The target was a HAD family hydrolase from Bombilactobacillus mellis.

Target sequence: MITSILFDLDDTLYDQLQPLIKAFQLTFPSVKDINAEKLFKVFRQKSDEVFPSYQAHLLSQDLMWEYRMSATLQAIGVSNYNYQQIMAFEKAYNFNLNHIKPYSEIISLIKYLLKQNYYLAIISNGDYQHQIKKITALKIDQYIPLNKIFISDCLGVAKPNPEIFLRVASRQNLLPPKMLYIGDNYINDIVAAQQAGLKTVWFNHRHVHLSSRKVLPNLEISSPSALINIVDFLKKN

Starting minibinder sequence: MPPELIDLKKKIKEARKILEKTHGNPDLFREFIAYAKAFMKLAKELKDRRRRRRRDDGDDDDDDDDDDRDRRRDRF

Structure prediction before any mutation:
Amino acid sequence: MITSILFDLDDTLYDQLQPLIKAFQLTFPSVKDINAEKLFKVFRQKSDEVFPSYQAHLLSQDLMWEYRMSATLQAIGVSNYNYQQIMAFEKAYNFNLNHIKPYSEIISLIKYLLKQNYYLAIISNGDYQHQIKKITALKIDQYIPLNKIFISDCLGVAKPNPEIFLRVASRQNLLPPKMLYIGDNYINDIVAAQQAGLKTVWFNHRHVHLSSRKVLPNLEISSPSALINIVDFLKKN
Amino acid sequence: MPPELIDLKKKIKEARKILEKTHGNPDLFREFIAYAKAFMKLAKELKDRRRRRRRDDGDDDDDDDDDDRDRRRDRF
């Protein structure tokens, strides 16, 4: 019988692509039919390329913003842009990051689970301060208190290392076979949690296709509207 | 500061000055990023050499203010 439900944060509790795609559509309206996942992937790649130089104080925030977006635009084949569009994009993007909203279906699920007396927690990769800002913006701390939010930089281990799940289980006196982990990433969430002996729900709302599925989730959900199926799964398990 | 770090820092500063005034120069931007990466790589290598030398000699390294959160079993 499952007694604890643990969630990933990014792209599980909220749409991680929305802050970016909304800012892009606002500031580059002439670019039609952009693939939001490709845009995000390229933008993160260019961001990761320049961010260490910014942290080392070798360039200003404005130059970091200009580089990462101009390099993204070039990589996706957009040649007609100017500096003002880039700066408007970056300002809109950063505004959107501070105003993220959770999936309403996730909030409904969390409320139900709390009413049924499940133990709830979050396990997320990332920097503690950045992830807590997201938790606060989403108002998830109204439902899952901060002492039940476990961030990889505080734990000293990150997904996909299965030890992250065992460390949380040990710290919280949970039994891995009675834990259910809900996440969007097949390797980091599903494979890693099952290696730790947890049951899993793959929230595959991005419709990722795998050529081989050596590890099968206990439940696969393909849209926010189907998250209610987790309730039926829990009644049987 | 070693001469190669001084040279890289000078190139970074010169390119940054131009990039702040003139936008849309992707070749210069790529050069700037390459110089910045080279600088950080060399600076890290020199810092690591000083840490190894100090540990072998038993001296404390006052430059160890960097937070390396997952290096809990790094023993030389």

All structures and binding effects described here were predicted by computation, and none was measured experimentally.

The first step, Arg69Lys in the binder's C-terminal tail, was predicted to leave binding about the same and was not kept. Arginine had formed a salt bridge with target Asp153, whereas lysine found no stable partner, suggesting that the bridge contributed little.

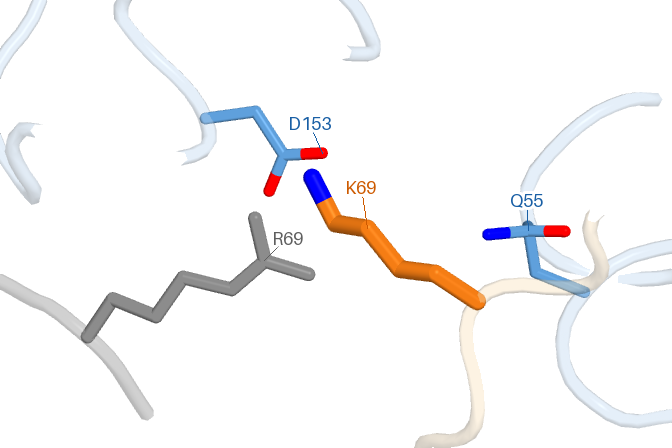
Arg69Lys with target Gln55 and Asp153, showing the old side chain in gray, the new one in orange and target residues in blue. These views use one predicted model apiece and draw its polar contacts as dashes; the discussion ignores those that don't recur across predictions.

Met40Leu, in the second helix, was predicted to strengthen binding. Methionine had rested against target Pro52, Ser53, Ala56 and Leu58, and leucine stayed against Pro52 and Leu58. A shorter, less flexible side chain may have suited this largely nonpolar patch. The variant became the best design so far.

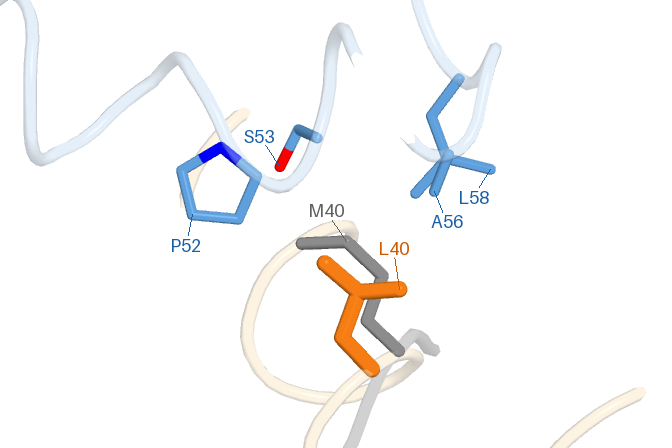
Met40Leu with target Pro52, Ser53, Ala56 and Leu58.

The tail mutations Arg73Gln + Phe76Ala made no appreciable difference to predicted binding and were dropped. The binder shifted, and position 76 moved from target Phe51 to His130. Gln73 grazed target Arg44, Asn125 and Asp127, whereas arginine had lacked a lasting contact.

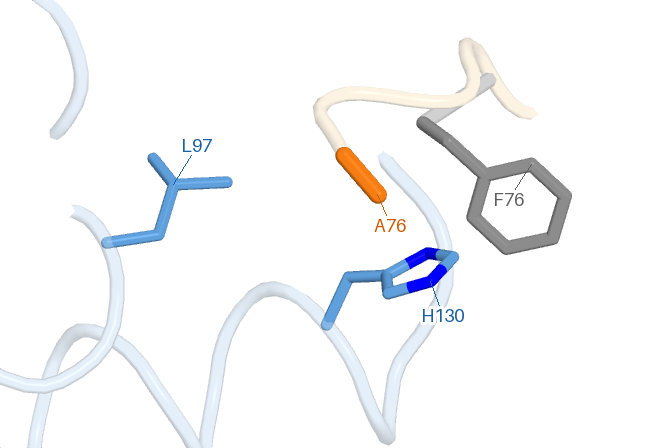
Phe76Ala with target Leu97 and His130.

His23Tyr + Asp74Ser was predicted to weaken binding and was rejected. In the loop between the helices, tyrosine preserved histidine's contact with target Tyr83 but lost its packing and hydrogen bond with target Glu66. Tail position 74 made only marginal contacts before and after, so the Glu66 loss was a plausible cause, although the mutations were not separated.

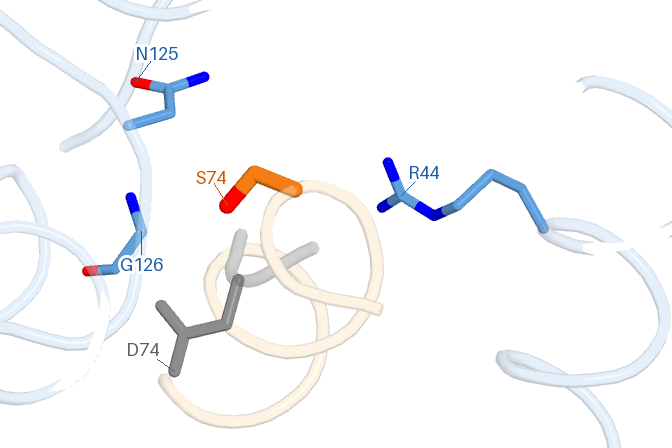
Asp74Ser with target Arg44, Asn125 and Gly126.

Predicted binding held level with Glu20Asn + Arg71Ser, which was not retained. In the first helix, packing against target Leu63 faded to a light touch, while tail position 71 lost faint contacts with target Gly156 and Val157. Binder Ile12 and Phe39 also left target Leu58 at no evident net cost.

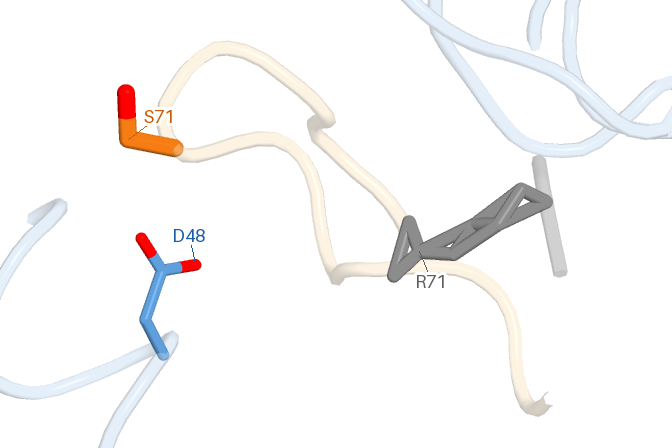
Arg71Ser with target Asp48.

Asp70His, in the tail, was expected to bind about as well as the best design so far and was set aside. Unlike the unengaged aspartate, histidine hydrogen-bonded to target Ser152 and Gly156 and lay against Gly156 and Val157. Binder Arg71 also gained a salt bridge with target Asp153. The contacts did not explain the lack of benefit.

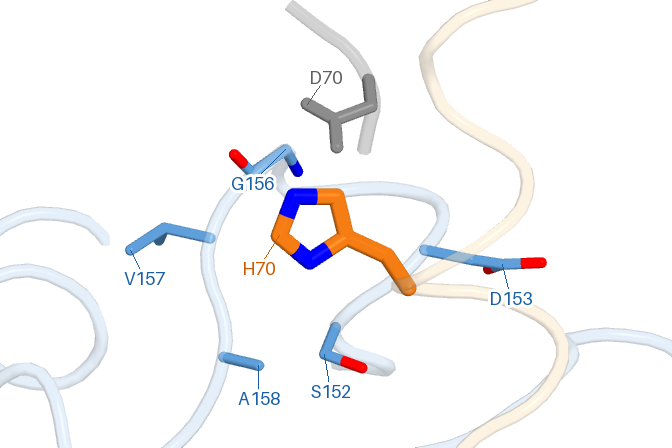
Asp70His with target Ser152, Asp153, Gly156 and Val157.

Leu19Trp + Leu40Tyr, one mutation in each helix, was predicted to diminish binding greatly and was discarded. Leu19 had skimmed target Leu63 and Glu66, and Leu40 had sat against target Pro52 and Leu58. The variant could not be placed reliably on the target. Either aromatic ring may have been too bulky.

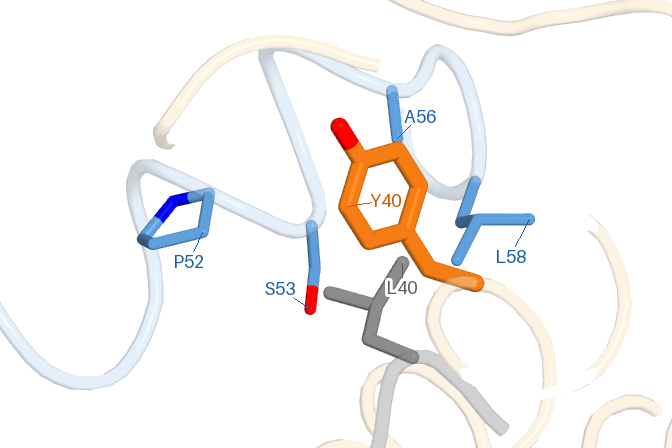
Leu40Tyr with target Pro52, Ser53, Ala56 and Leu58.

The next step, Pro26Leu + Phe76Ala, was predicted to boost binding. At the start of the second helix, proline had scarcely reached target Gln74, whereas leucine nestled against Tyr67, Ser70, Ala71 and Gln74. Position 76 traded target Phe51 for glancing contacts. The binder shifted, its Gly24 backbone hydrogen-bonded to target Glu66, and its Leu19 replaced Arg16 and Glu20 against target Leu63. Added nonpolar burial at position 26 was a possible explanation, though this step did not isolate it. Both mutations joined Met40Leu in the best design so far.

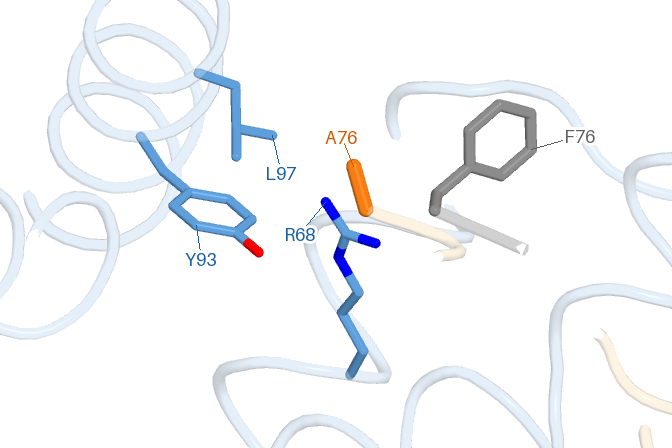
Phe76Ala with target Arg68, Tyr93 and Leu97.

Asp74Gly + Ala76Gln left predicted binding essentially unchanged and was not adopted. Removing the tail aspartate eliminated both a salt bridge with target Lys134 and a likely repulsion from target Asp10, effects that may have cancelled. Position 76 remained only loosely in touch with the target.

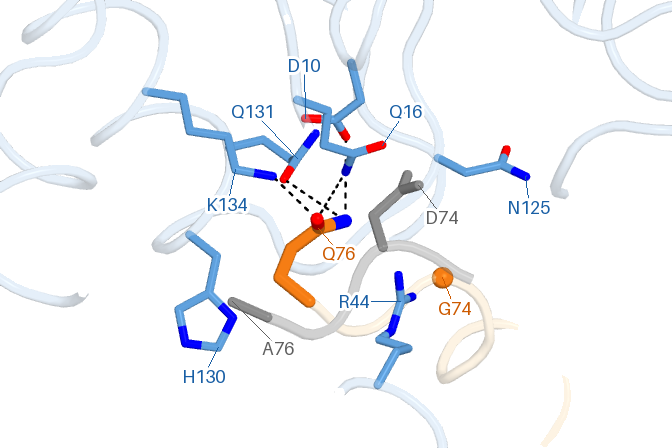
Asp74Gly + Ala76Gln with target Asp10, Arg44, His130 and Lys134.

With Phe29Arg, in the second helix, the design was expected to be a much weaker binder and was rejected. The ring had lain across target Leu63, Glu66 and Tyr67, and of these arginine held only Glu66. Its new salt bridge there apparently could not replace the lost hydrophobic packing.

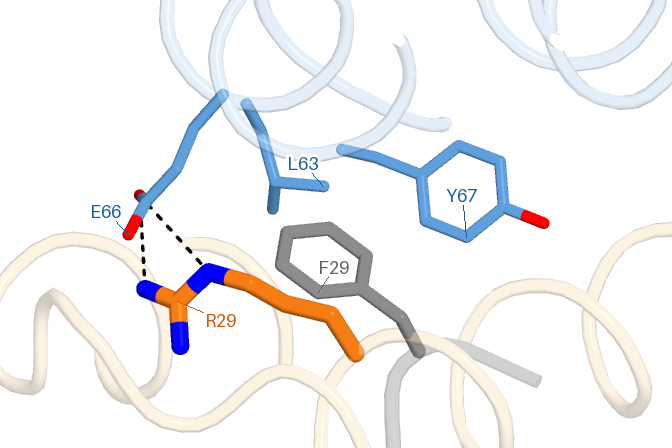
Phe29Arg with target Leu63, Glu66 and Tyr67.

Asp74Glu + Arg75Asn was predicted to be neutral and was not kept. In the tail, position 74 exchanged its salt bridge with target Lys134 for one with Arg44. Asn75 gave up packing against target Phe51 but removed a positive charge near target Arg68, perhaps an even trade.

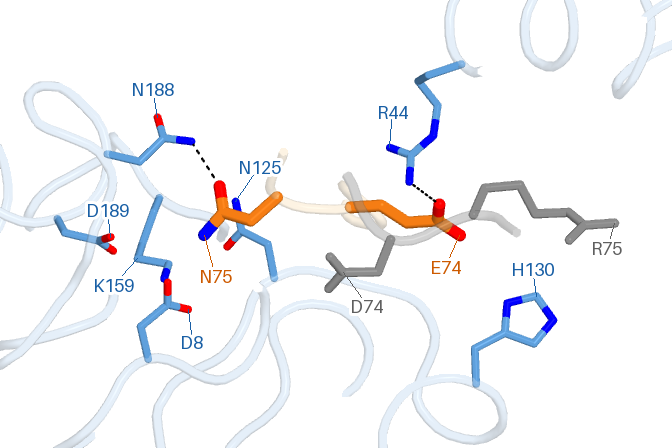
Asp74Glu + Arg75Asn with target residues including Arg44, Asn125 and His130.

Phe29Met was predicted to weaken binding, so phenylalanine stayed. Methionine still reached target Leu63, Glu66 and Tyr67, but the binder moved, and its His23 and Phe32 lost their packing against target Glu66 and Leu58, respectively. The penalty was smaller than with arginine, suggesting that nonpolar character helped here and that a flat, rigid ring fitted better still.

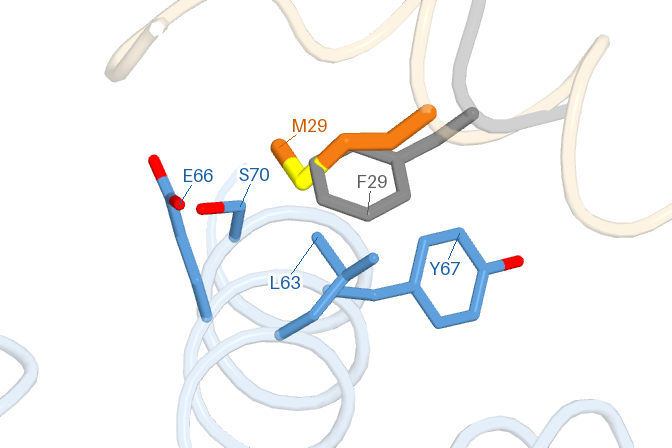
Phe29Met with target Leu63, Glu66, Tyr67 and Ser70.

Arg75Phe had little predicted effect and was not carried forward. Phenylalanine maintained the tail's contact with target Phe51 without placing a like charge near target Arg68. Any benefit may have been offset by the loss of binder Arg73's backbone hydrogen bond to target Arg44.

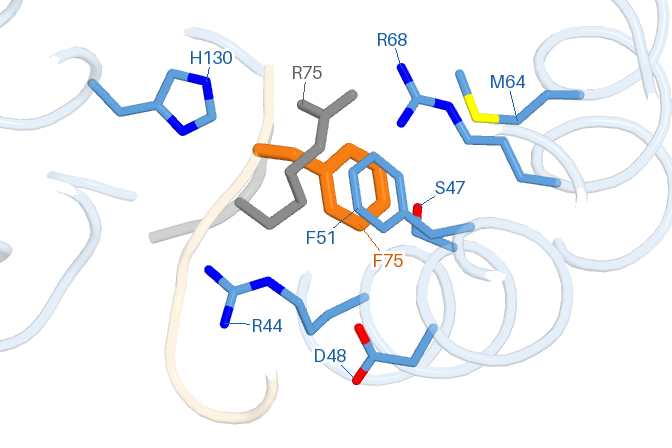
Arg75Phe with target residues including Arg44, Phe51 and Arg68.

Ile33Leu + Arg75Tyr was expected to be neither a stronger nor a weaker binder and was dropped. In the second helix, leucine covered target Val50 and Tyr67 as isoleucine had, consistent with their similar size and chemistry. Tyr75 left target Phe51 and merely brushed Arg68, Tyr93, Leu97 and His130.

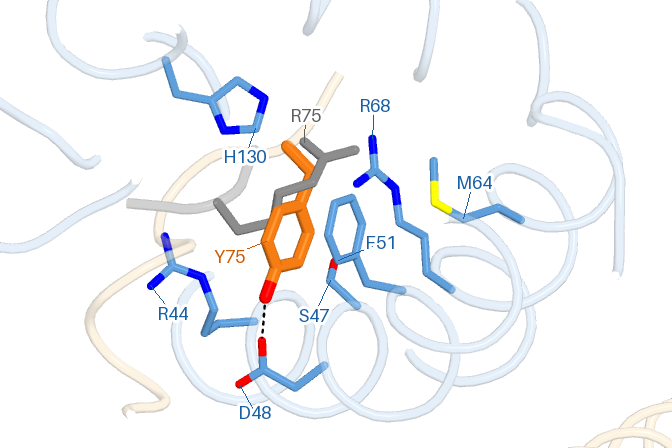
Arg75Tyr with target residues including Phe51, Arg68 and His130.

Ala36Ile + Arg73Tyr was predicted to weaken binding sharply and was discarded. In the second helix, alanine had only just met target Ser53 and Leu58. Isoleucine pressed against both and against Leu59, while the binder shifted and its Phe32 lost target Leu58. In the tail, Tyr73 lost arginine's contacts with target Arg44 and Asn125. Crowding at position 36, the tail losses or both could have been responsible.

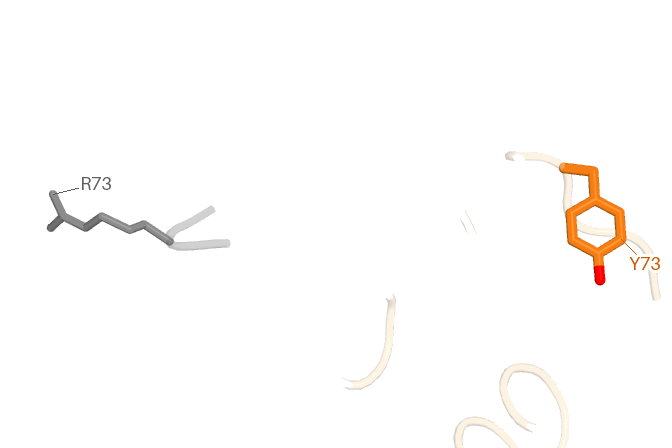
Arg73Tyr, with no target residue near enough to be drawn.

Predicted binding stayed much the same with Arg72Phe, which was not retained. Arginine had leaned on target Gly126 and Asp127, whereas phenylalanine made no persistent contact, so this tail interaction appeared dispensable.

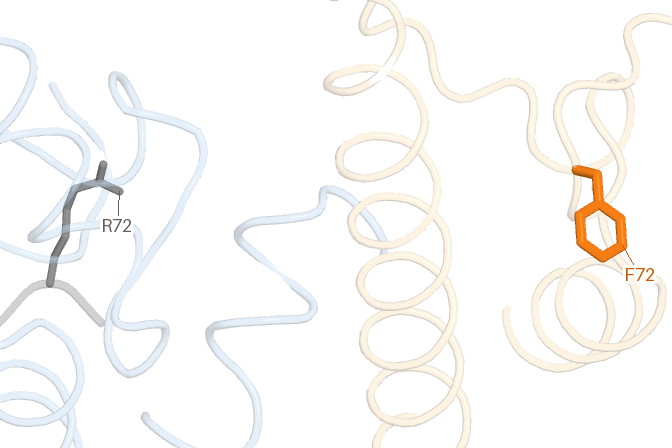
Arg72Phe, with no target residue close enough to show.

Leu26Ala was predicted to diminish binding and was rejected. Alanine lost leucine's packing against target Tyr67, Ser70 and Ala71 and hardly reached Gln74. The contacts of binder Leu19 with target Leu63 and of binder Gly24 with target Glu66 also disappeared. Because Ala76 was unchanged, this step supported a contribution from the leucine side chain itself.

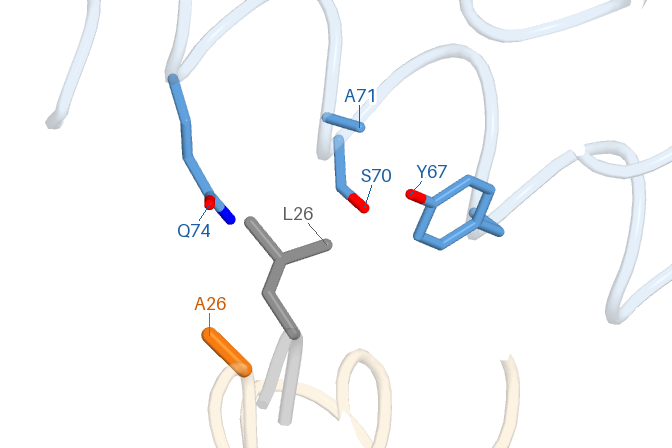
Leu26Ala with target Tyr67, Ser70, Ala71 and Gln74.

The best design overall carried Pro26Leu + Met40Leu + Phe76Ala. Its interface was modelled with confidence, and it was expected to be a much stronger binder than the starting design.

Final sequence: MPPELIDLKKKIKEARKILEKTHGNLDLFREFIAYAKAFLKLAKELKDRRRRRRRDDGDDDDDDDDDDRDRRRDRA

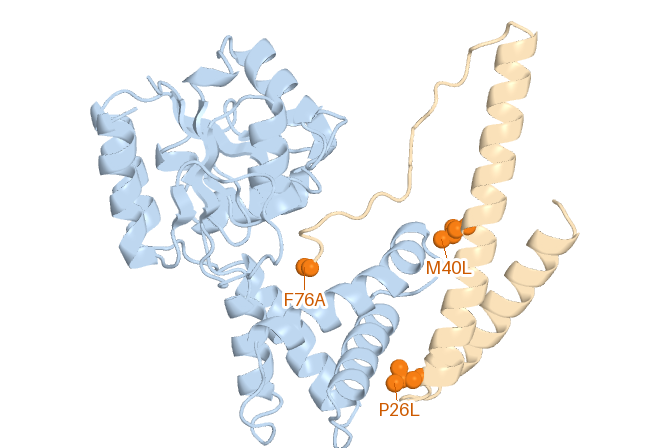
The whole final complex, with the target in pale blue, the binder in pale orange and the mutated side chains as orange spheres.

Taken together, the predictions favored a nonpolar face on the binder's second helix, laid against the target surface between Val50 and Gln74. They preferred leucine to alanine at binder position 26, phenylalanine to methionine and especially arginine at 29, and leucine to methionine at 40. Binder Phe32 and Ile33 completed this face, and leucine appeared acceptable at 33. Nearby, binder His23 and the Gly24 backbone hydrogen-bonded to target Glu66, and binder Arg16 to the backbone of target Leu58, although these bonds were not tested individually.

The predictions disfavored trading this packing for a salt bridge or trimming it away. They also argued for caution with bulkier residues at binder positions 19, 23, 36 and 40, each tried only alongside another mutation. No step confined to the tail, at positions 69 to 76, appreciably changed predicted binding, even when it added hydrogen bonds or salt bridges.